Scientist: The target is a four helix bundle protein from a Deltaproteobacteria bacterium: MIKGFIAYDLALELHHKAEALELKHHVKDQLTRATLSVALNLAEGSGKPSHPEKRRFYAIAFGSIREVQAIFQLMRIQDKKLIDKADHVAACLYRLVYKPAA

The starting nanobody is: QVQLVETGGGLVQAGGSLRLSCAASGNISNILAMGWFRQAPGKQRELVAAITRLEITKYADSVKGRFTISRDNTKGSVYLQMNSLKPEDTAVYYCAAQTEDDYDDEFVYWGRGTQVTVSS

This is the structural model for those sequences.
Amino acid sequence: MIKGFIAYDLALELHHKAEALELKHHVKDQLTRATLSVALNLAEGSGKPSHPEKRRFYAIAFGSIREVQAIFQLMRIQDKKLIDKADHVAACLYRLVYKPAA
Amino acid sequence: QVQLVETGGGLVQAGGSLRLSCAASGNISNILAMGWFRQAPGKQRELVAAITRLEITKYADSVKGRFTISRDNTKGSVYLQMNSLKPEDTAVYYCAAQTEDDYDDEFVYWGRGTQVTVSS
């Protein structure tokens, strides 16, 4: 019934934590664009009336969370809580894209 | 682990108000969302209202405009202000929580419930 309710909350928290990371400017810019894209596409999808319309935006967000995860791997981020938060967001998005409520 | 305790239920006349409180204890910093569900006799449990750690809210259509959920994250408390009560609101009201340990988007922790009865 409230699938995806916490996903936006987690995505916002992820974005704020990404903004606080000490990274080279171009990497941080790319990372924060990706984390912002996750949150904004979740918000836009949640406002759509039909599942096909929602799914379009949730799929974009899912691509963006995969980019976040890739950047974490490339930069060898070792903050386990941060990595786990991204993994949690990805799990929420996977269900929103591929396993919609009945 | 999180434990939830509801208070504030009771008997009230139609058109009246009640305020439910839920206190969480245990690992409250791990709570991502809290909410209220209700179950009337012979009916399925339904969401009434929920609120996230960042204060994003959701309400059942049947209670919008009449009920307000709020929270105090520092105390792990959530509140449900119920105004303009109707006999249809009669149910056992349960506090529930989602935590960071549960990736399945489910409310896992539940209180024992508090009875709300709205008389004509």
């Amino acid at each position: 019934m409230i699938k995806g309710f916490i996903a936006y909350d987690l995505a916002l928290e992820l974005h704020h934590k990404a903004e606080a990371l000490e990274l080279k400017h171009h990497v941080k810019d790319q990372l924060t664009r990706a984390t912002l894209s996750v949150a904004l596409n979740l918000a836009e999808g949640s406002g759509k009336p039909s599942h096909p319309e929602k799914r379009r935006f949730y799929a974009i967000a899912f691509g963006s969370i995969r980019e976040v995860q890739a950047i974490f791997q490339l930069m060898r981020i070792q903050d386990k809580k941060l990595i786990d938060k991204a993994d949690h967001v990805a799990a929420c998005l996977y269900r929103l894209v591929y396993k919609p409520a009945a | 682990q999180v434990q939830l305790v509801e208070t504030g239920g009771g008997l009230v006349q139609a058109g009246g108000s009640l305020r439910l409180s839920c206190a969480a204890s245990g690992n409250i910093s791990n709570i991502l969302a809290m909410g209220w569900f209700r179950q009337a006799p012979g009916k399925q449990r339904e969401l009434v209202a929920a609120i996230t750690r960042l204060e994003i809210t959701k309400y059942a259509d049947s209670v919008k405009g009449r009920f307000t959920i709020s929270r105090d994250n520092t105390k792990g408390s959530v509140y449900l202000q119920m105004n303009s009560l109707k006999p249809e609101d009669t149910a056992v009201y349960y506090c529930a929580a989602q935590t960071e340990d549960d990736y399945d988007d489910e409310f896992v922790y539940w209180g024992r419930g508090t009875q709300v009865t709205v008389s004509s």

Where does it sit?

Colleague: On a mostly helical surface, around target Ile2 to His16 and Lys85 to Arg95, that mixes hydrophobic and charged side chains. Numbering is sequential along each chain, not by an antibody scheme. Every structure and outcome here is computed, not measured.

Scientist: Does mutating the nanobody's threonine 52 to tyrosine make it bind better?

Colleague: No, predicted binding is far worse. In CDR2, Thr52 rests against target Phe5 and hydrogen-bonds to target Asp9. The variant has no reliable pose, so it is only an inference that the ring is too bulky.

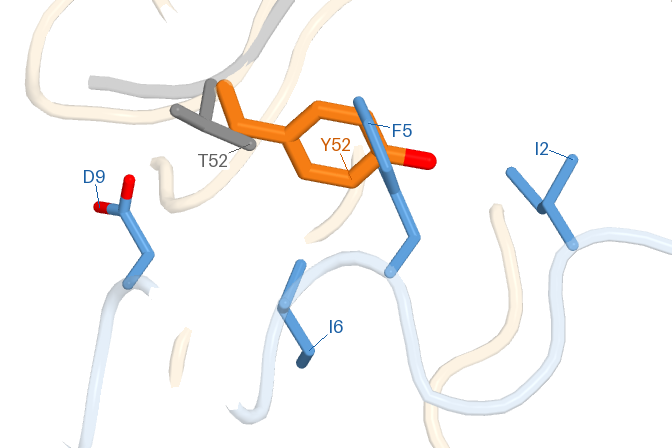
Threonine 52 to tyrosine, overlaid on the baseline pose near target Phe5 and Asp9, with the old side chain gray, the new one orange and target residues blue. Each close-up shows one of several predicted models, with close polar atoms joined by dashes; only those that persist from model to model count as bonds in the text.

Scientist: Could leucine 32 to isoleucine, with glutamate 100 to leucine, boost binding?

Colleague: No, it is predicted to reduce binding sharply. Leu32 in CDR1 touches target Ile6 and Leu10, and Glu100 in CDR3 forms a salt bridge with target Lys85. Altered branching or the lost charge might be responsible, but the variant cannot be placed with confidence.

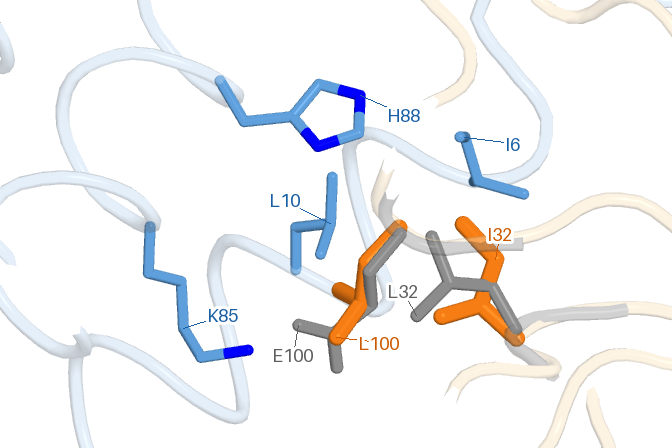
Leucine 32 to isoleucine and glutamate 100 to leucine, overlaid on the baseline pose near target Ile6, Leu10 and Lys85.

Scientist: What's the effect of glutamate 55 to leucine with aspartate 105 to leucine?

Colleague: Positive, as predicted, and both enter the baseline. Position 55 in CDR2 has no lasting contact either way. In CDR3, Asp105 pairs with target Arg95 and hydrogen-bonds to the target's Gly4 backbone, whereas Leu105 nestles against target Lys3, Ala7 and Cys92. That patch may prefer a hydrophobic group, though this step doesn't separate the mutations.

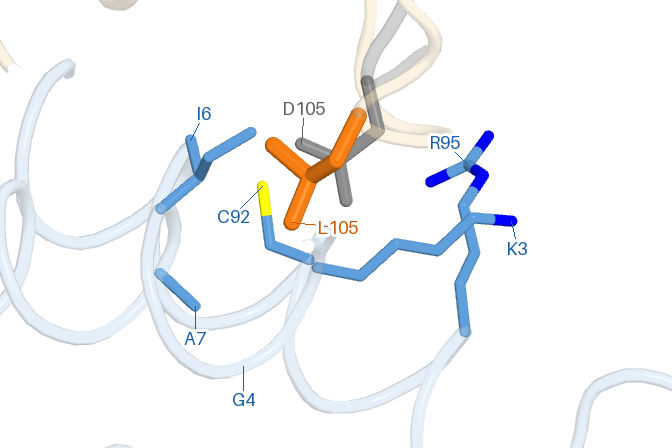
Aspartate 105 to leucine, with target Lys3, Ala7, Cys92 and Arg95.

Scientist: Does glutamine 98 to threonine weaken or strengthen the association?

Colleague: It strengthens it in the prediction, so we keep it. Both side chains touch target Ile6 from CDR3, and the contacts don't explain the gain.

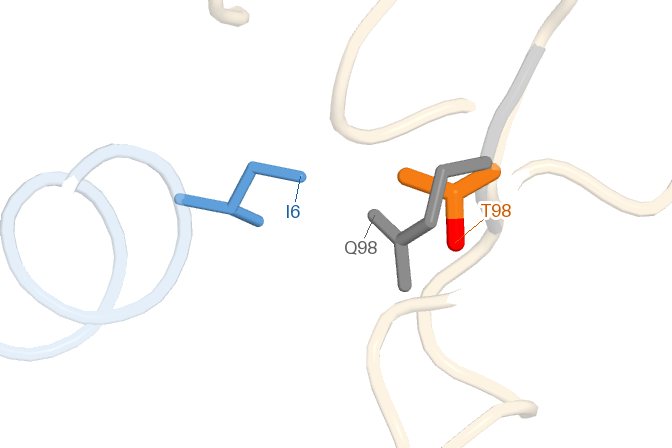
Glutamine 98 to threonine, beside target Ile6.

Scientist: Does threonine 52 to asparagine, with tyrosine 103 to arginine, improve binding?

Colleague: No, it is predicted to bind worse. Asn52 hydrogen-bonds to the target's Phe5 backbone instead of Asp9. In CDR3, Tyr103 lies across target His88, Ala91, Cys92 and Arg95. Arg103 keeps only His88 from that set and bridges to target Asp84. The new charge pair apparently doesn't repay the combined losses.

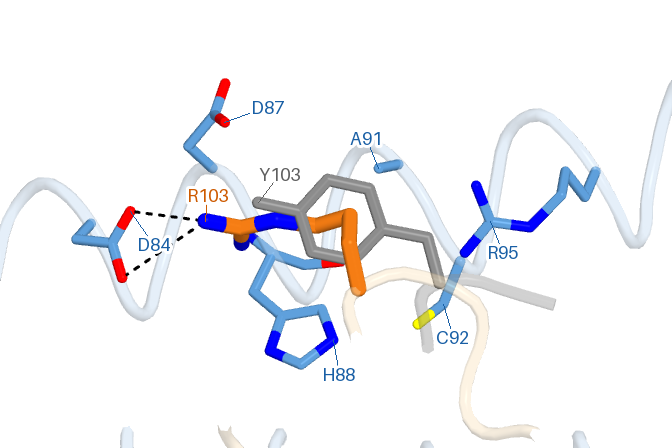
Tyrosine 103 to arginine, with target Asp84, His88, Ala91, Cys92 and Arg95.

Scientist: Could asparagine 30 to aspartate, with glutamate 100 to aspartate, boost binding?

Colleague: No, binding is expected to stay level, and the baseline stands. Position 30 in CDR1 has no stable target contact. The shorter Asp100 no longer sits near the like charge of target Glu13, and keeps Glu100's packing and backbone hydrogen bond with target His88.

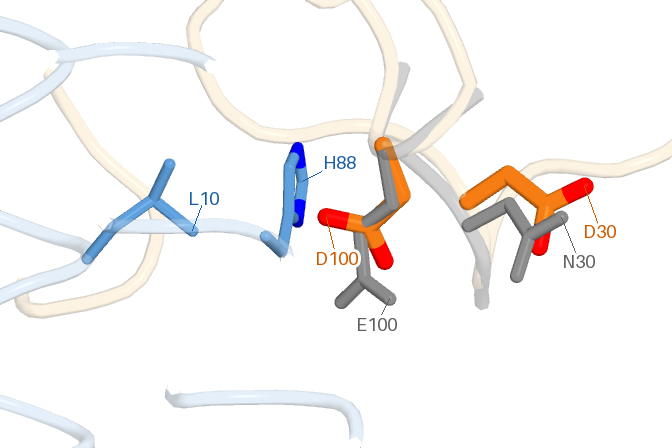
Asparagine 30 and glutamate 100 to aspartate, with target Leu10 and His88.

Scientist: What's the effect of threonine 52 to histidine with leucine 54 to tyrosine?

Colleague: Strongly negative in the model, with no trustworthy pose. Leu54 in CDR2 lies against target Asp9, Leu12 and Glu13, and like Thr52 it hydrogen-bonds to Asp9, in its case through the backbone. Either new ring could crowd that arrangement.

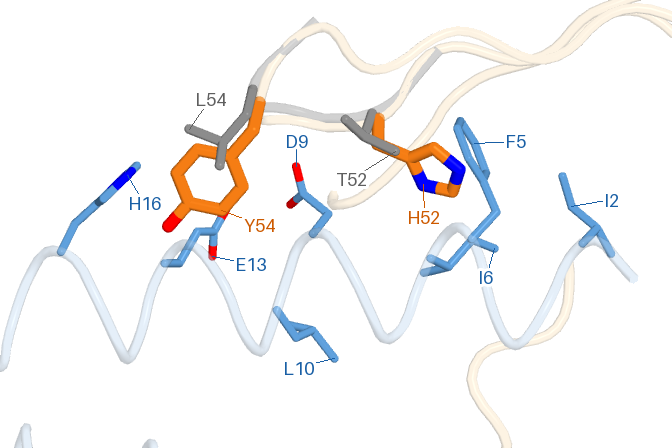
Threonine 52 to histidine and leucine 54 to tyrosine, overlaid on the baseline pose near target Phe5, Asp9 and Glu13.

Scientist: Does glutamate 100 to asparagine, with glutamate 106 to aspartate, weaken or strengthen the association?

Colleague: Neither, by prediction, so we keep neither. Asn100 preserves the contacts with target His88, and Asp106 in CDR3 preserves the salt bridge to target Lys3. Charge at position 100 seems dispensable here.

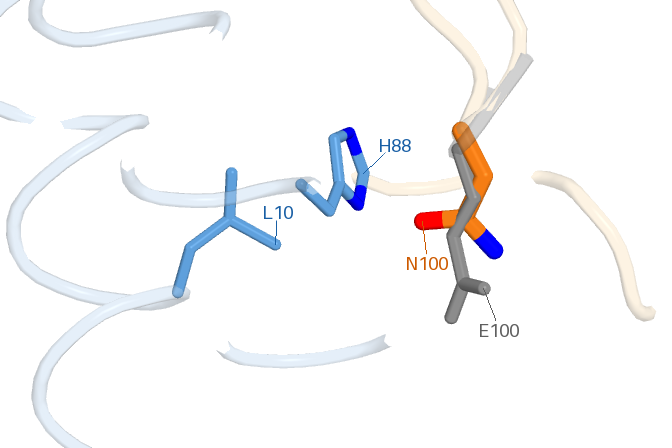
Glutamate 100 to asparagine, with target Leu10 and His88.

Scientist: Does leucine 32 to arginine, with aspartate 104 to glutamate, make it bind better?

Colleague: No, computed binding falls. Arg32 still touches target Ile6 and Leu10 and adds salt bridges to target Asp9 and Glu13, but approaches the target's positive Lys85. In CDR3, Glu104 keeps the bridges to target Arg95 and Lys99 but loses a backbone hydrogen bond to target Lys3. Repulsion or that lost bond could outweigh the gains.

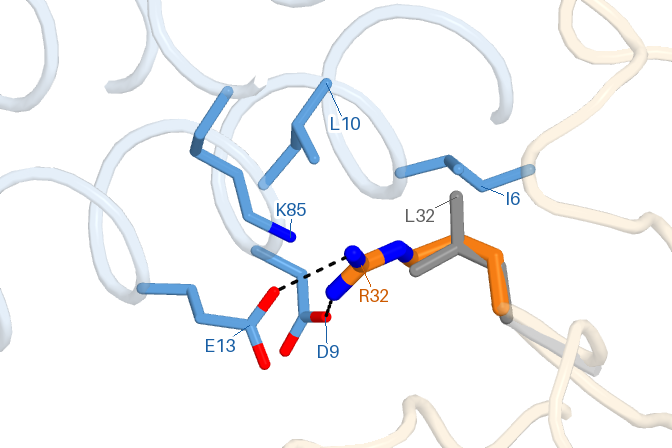
Leucine 32 to arginine, with target Ile6, Asp9, Leu10, Glu13 and Lys85.

Scientist: Could serine 29 to aspartate, with isoleucine 56 to leucine, boost binding?

Colleague: Yes, it is predicted to, and both join the baseline. Position 29 in CDR1 has no steady partner before or after. In CDR2, Leu56 keeps isoleucine's packing on target Phe5 and Tyr8 and also reaches target Asp9. Leucine may fit better, but neither mutation can take sole credit.

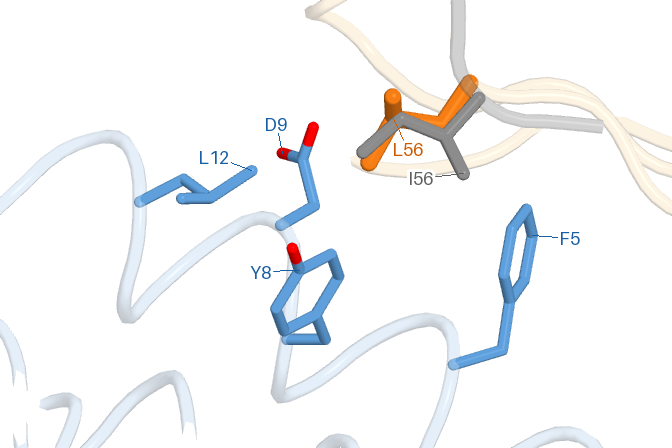
Isoleucine 56 to leucine, with target Phe5, Tyr8 and Asp9.

Scientist: What does tyrosine 103 to tryptophan do?

Colleague: Its predicted effect is negative. The larger ring picks up target Asp87 but leaves target Cys92 and Arg95. The nanobody's Glu100 and Asp104 also lose salt bridges, to target Lys85 and Lys99 respectively, suggesting that the bulk unsettles CDR3.

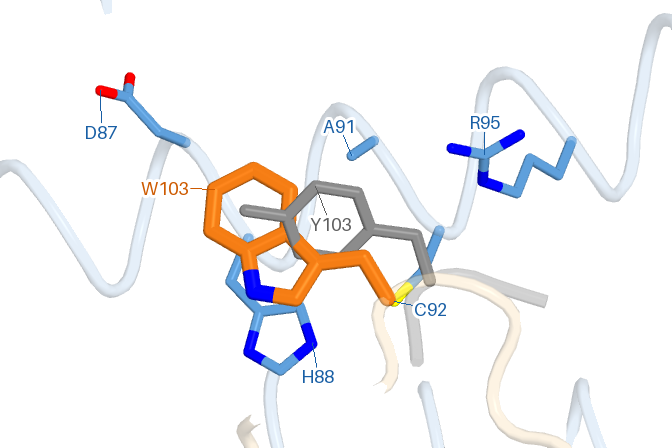
Tyrosine 103 to tryptophan, with target Asp87, His88, Cys92 and Arg95.

Scientist: Does reverting leucine 56 to isoleucine and leucine 105 to aspartate weaken or strengthen the association?

Colleague: The prediction is that it weakens it. Ile56 touches the same residues as Leu56 this time, including target Asp9. Asp105 regains target Arg95 but gives up target Lys3, Ala7 and Cys92, making it the likelier cause.

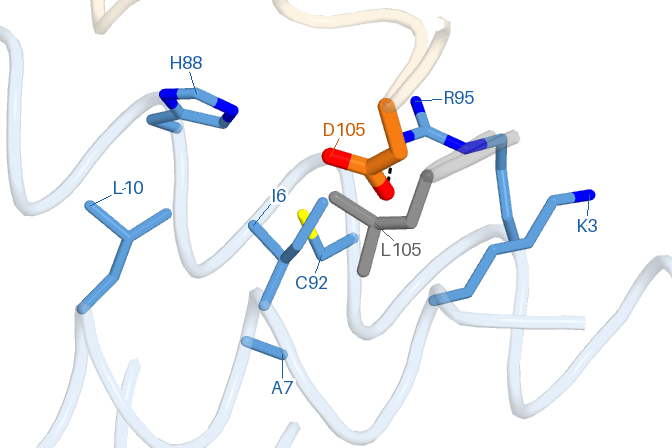
Leucine 105 to aspartate, with target Lys3, Ala7, Cys92 and Arg95.

Scientist: Does threonine 57 to phenylalanine improve binding?

Colleague: No, modelled binding is worse. Either residue at this CDR2 position only grazes target Phe5. Farther off, the nanobody's Tyr103 loses target Cys92, but the contacts offer no clear explanation.

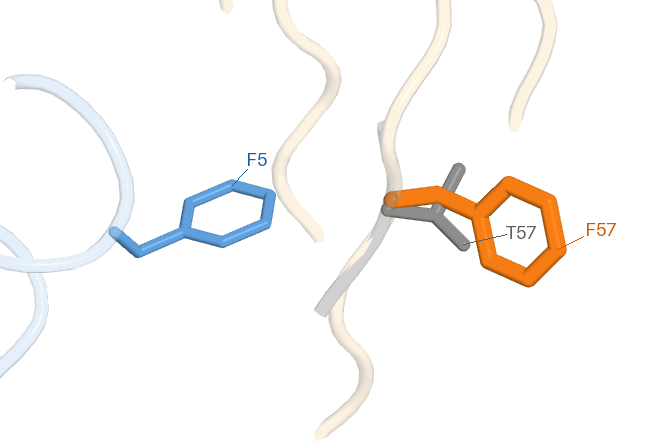
Threonine 57 to phenylalanine, near target Phe5.

Scientist: Could leucine 105 to aspartate alone boost binding?

Colleague: No, it is expected to reduce binding. Asp105 bridges to target Arg95 but loses target Lys3 and Ala7, while the nanobody's Tyr103 stops packing against target Cys92 and Arg95. This isolates position 105, where leucine's packing appears worth more than the salt bridge.

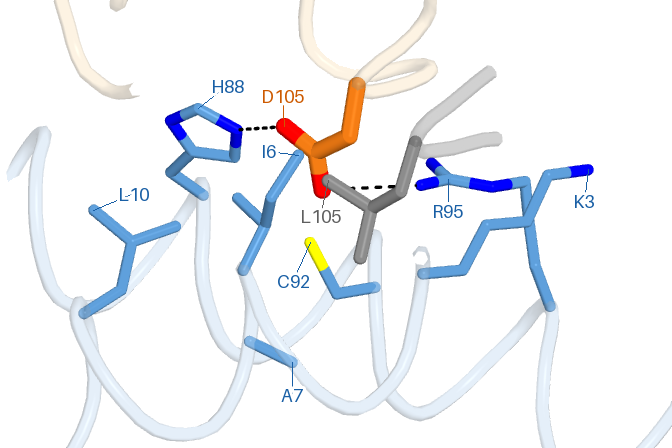
Leucine 105 to aspartate, with target Lys3, Ile6, Ala7, Cys92 and Arg95.

Scientist: What's the effect of tyrosine 103 to phenylalanine with leucine 105 to phenylalanine?

Colleague: Very negative, by prediction. Phe103 lacks the hydroxyl and loses target Ala91 and Cys92. Phe105 keeps leucine's contacts and adds target Leu10, but the nanobody's Asp104 loses its backbone bond to target Lys3. The neighboring rings may compete for space, though either mutation could be responsible.

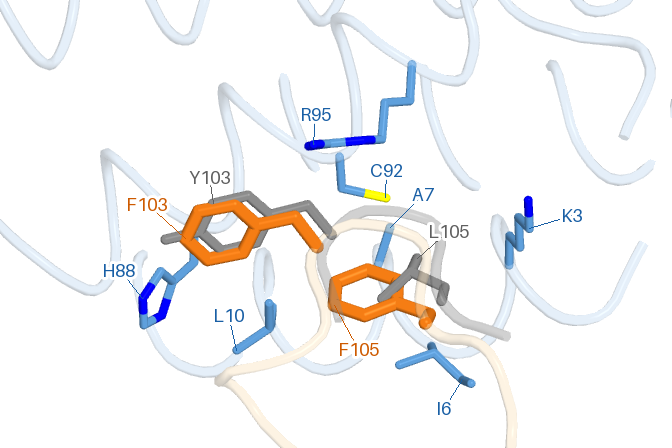
Tyrosine 103 and leucine 105 to phenylalanine, with target Leu10, His88, Ala91 and Cys92.

Scientist: Does leucine 56 to tyrosine weaken or strengthen the association?

Colleague: It is expected to weaken it. Tyr56 stays against target Phe5 and Tyr8 but trades target Asp9 for Leu12. A compact aliphatic side chain seems to suit this spot better.

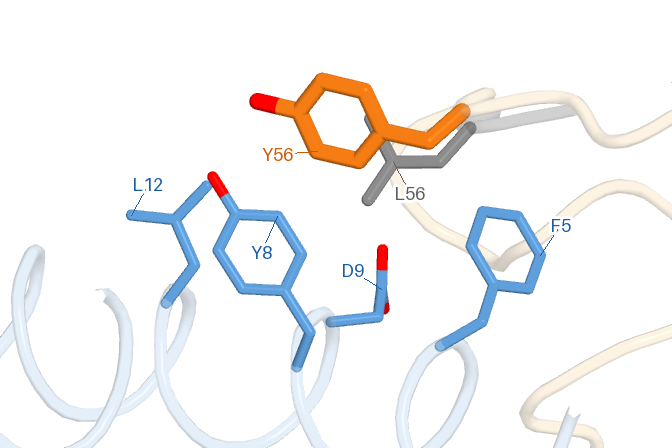
Leucine 56 to tyrosine, with target Phe5, Tyr8, Asp9 and Leu12.

Scientist: Which design is best overall?

Colleague: The baseline carrying Asp29, Leu55, Leu56, Thr98 and Leu105. It has a confident modelled interface and is predicted to bind far better than the start: QVQLVETGGGLVQAGGSLRLSCAASGNIDNILAMGWFRQAPGKQRELVAAITRLLLTKYADSVKGRFTISRDNTKGSVYLQMNSLKPEDTAVYYCAATTEDDYDLEFVYWGRGTQVTVSS

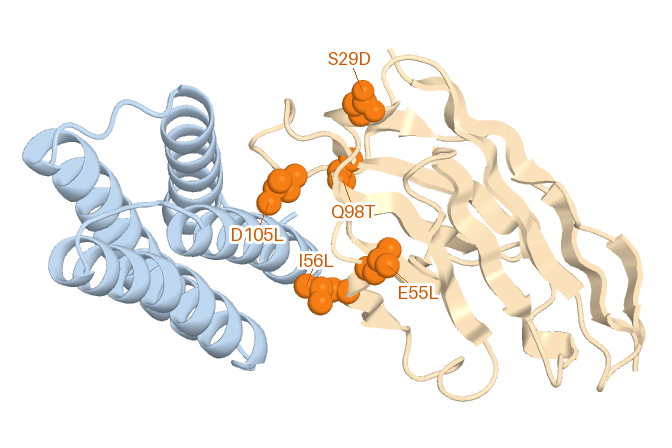
The final complex, with the target pale blue, the nanobody pale orange and side chains that differ from the start as orange spheres.

Scientist: So what does this target want from a binder?

Colleague: The predictions favor moderately sized hydrophobic side chains: Leu105 against target Lys3, Ile6, Ala7 and Cys92, Leu32 on target Ile6 and Leu10, and Leu56 on target Phe5 and Tyr8. They also favor Thr98 beside target Ile6, Thr52 and Leu54 holding target Asp9, and Tyr103 across target His88, Ala91, Cys92 and Arg95.

Acidic residues at nanobody positions 104 and 106 complement target Arg95, Lys99 and Lys3, while position 100 appears to tolerate glutamate, aspartate or asparagine. The predictions argue against aromatic rings at 52, 56 or 57, tryptophan at 103, and trading close packing for a salt bridge, most clearly at 105.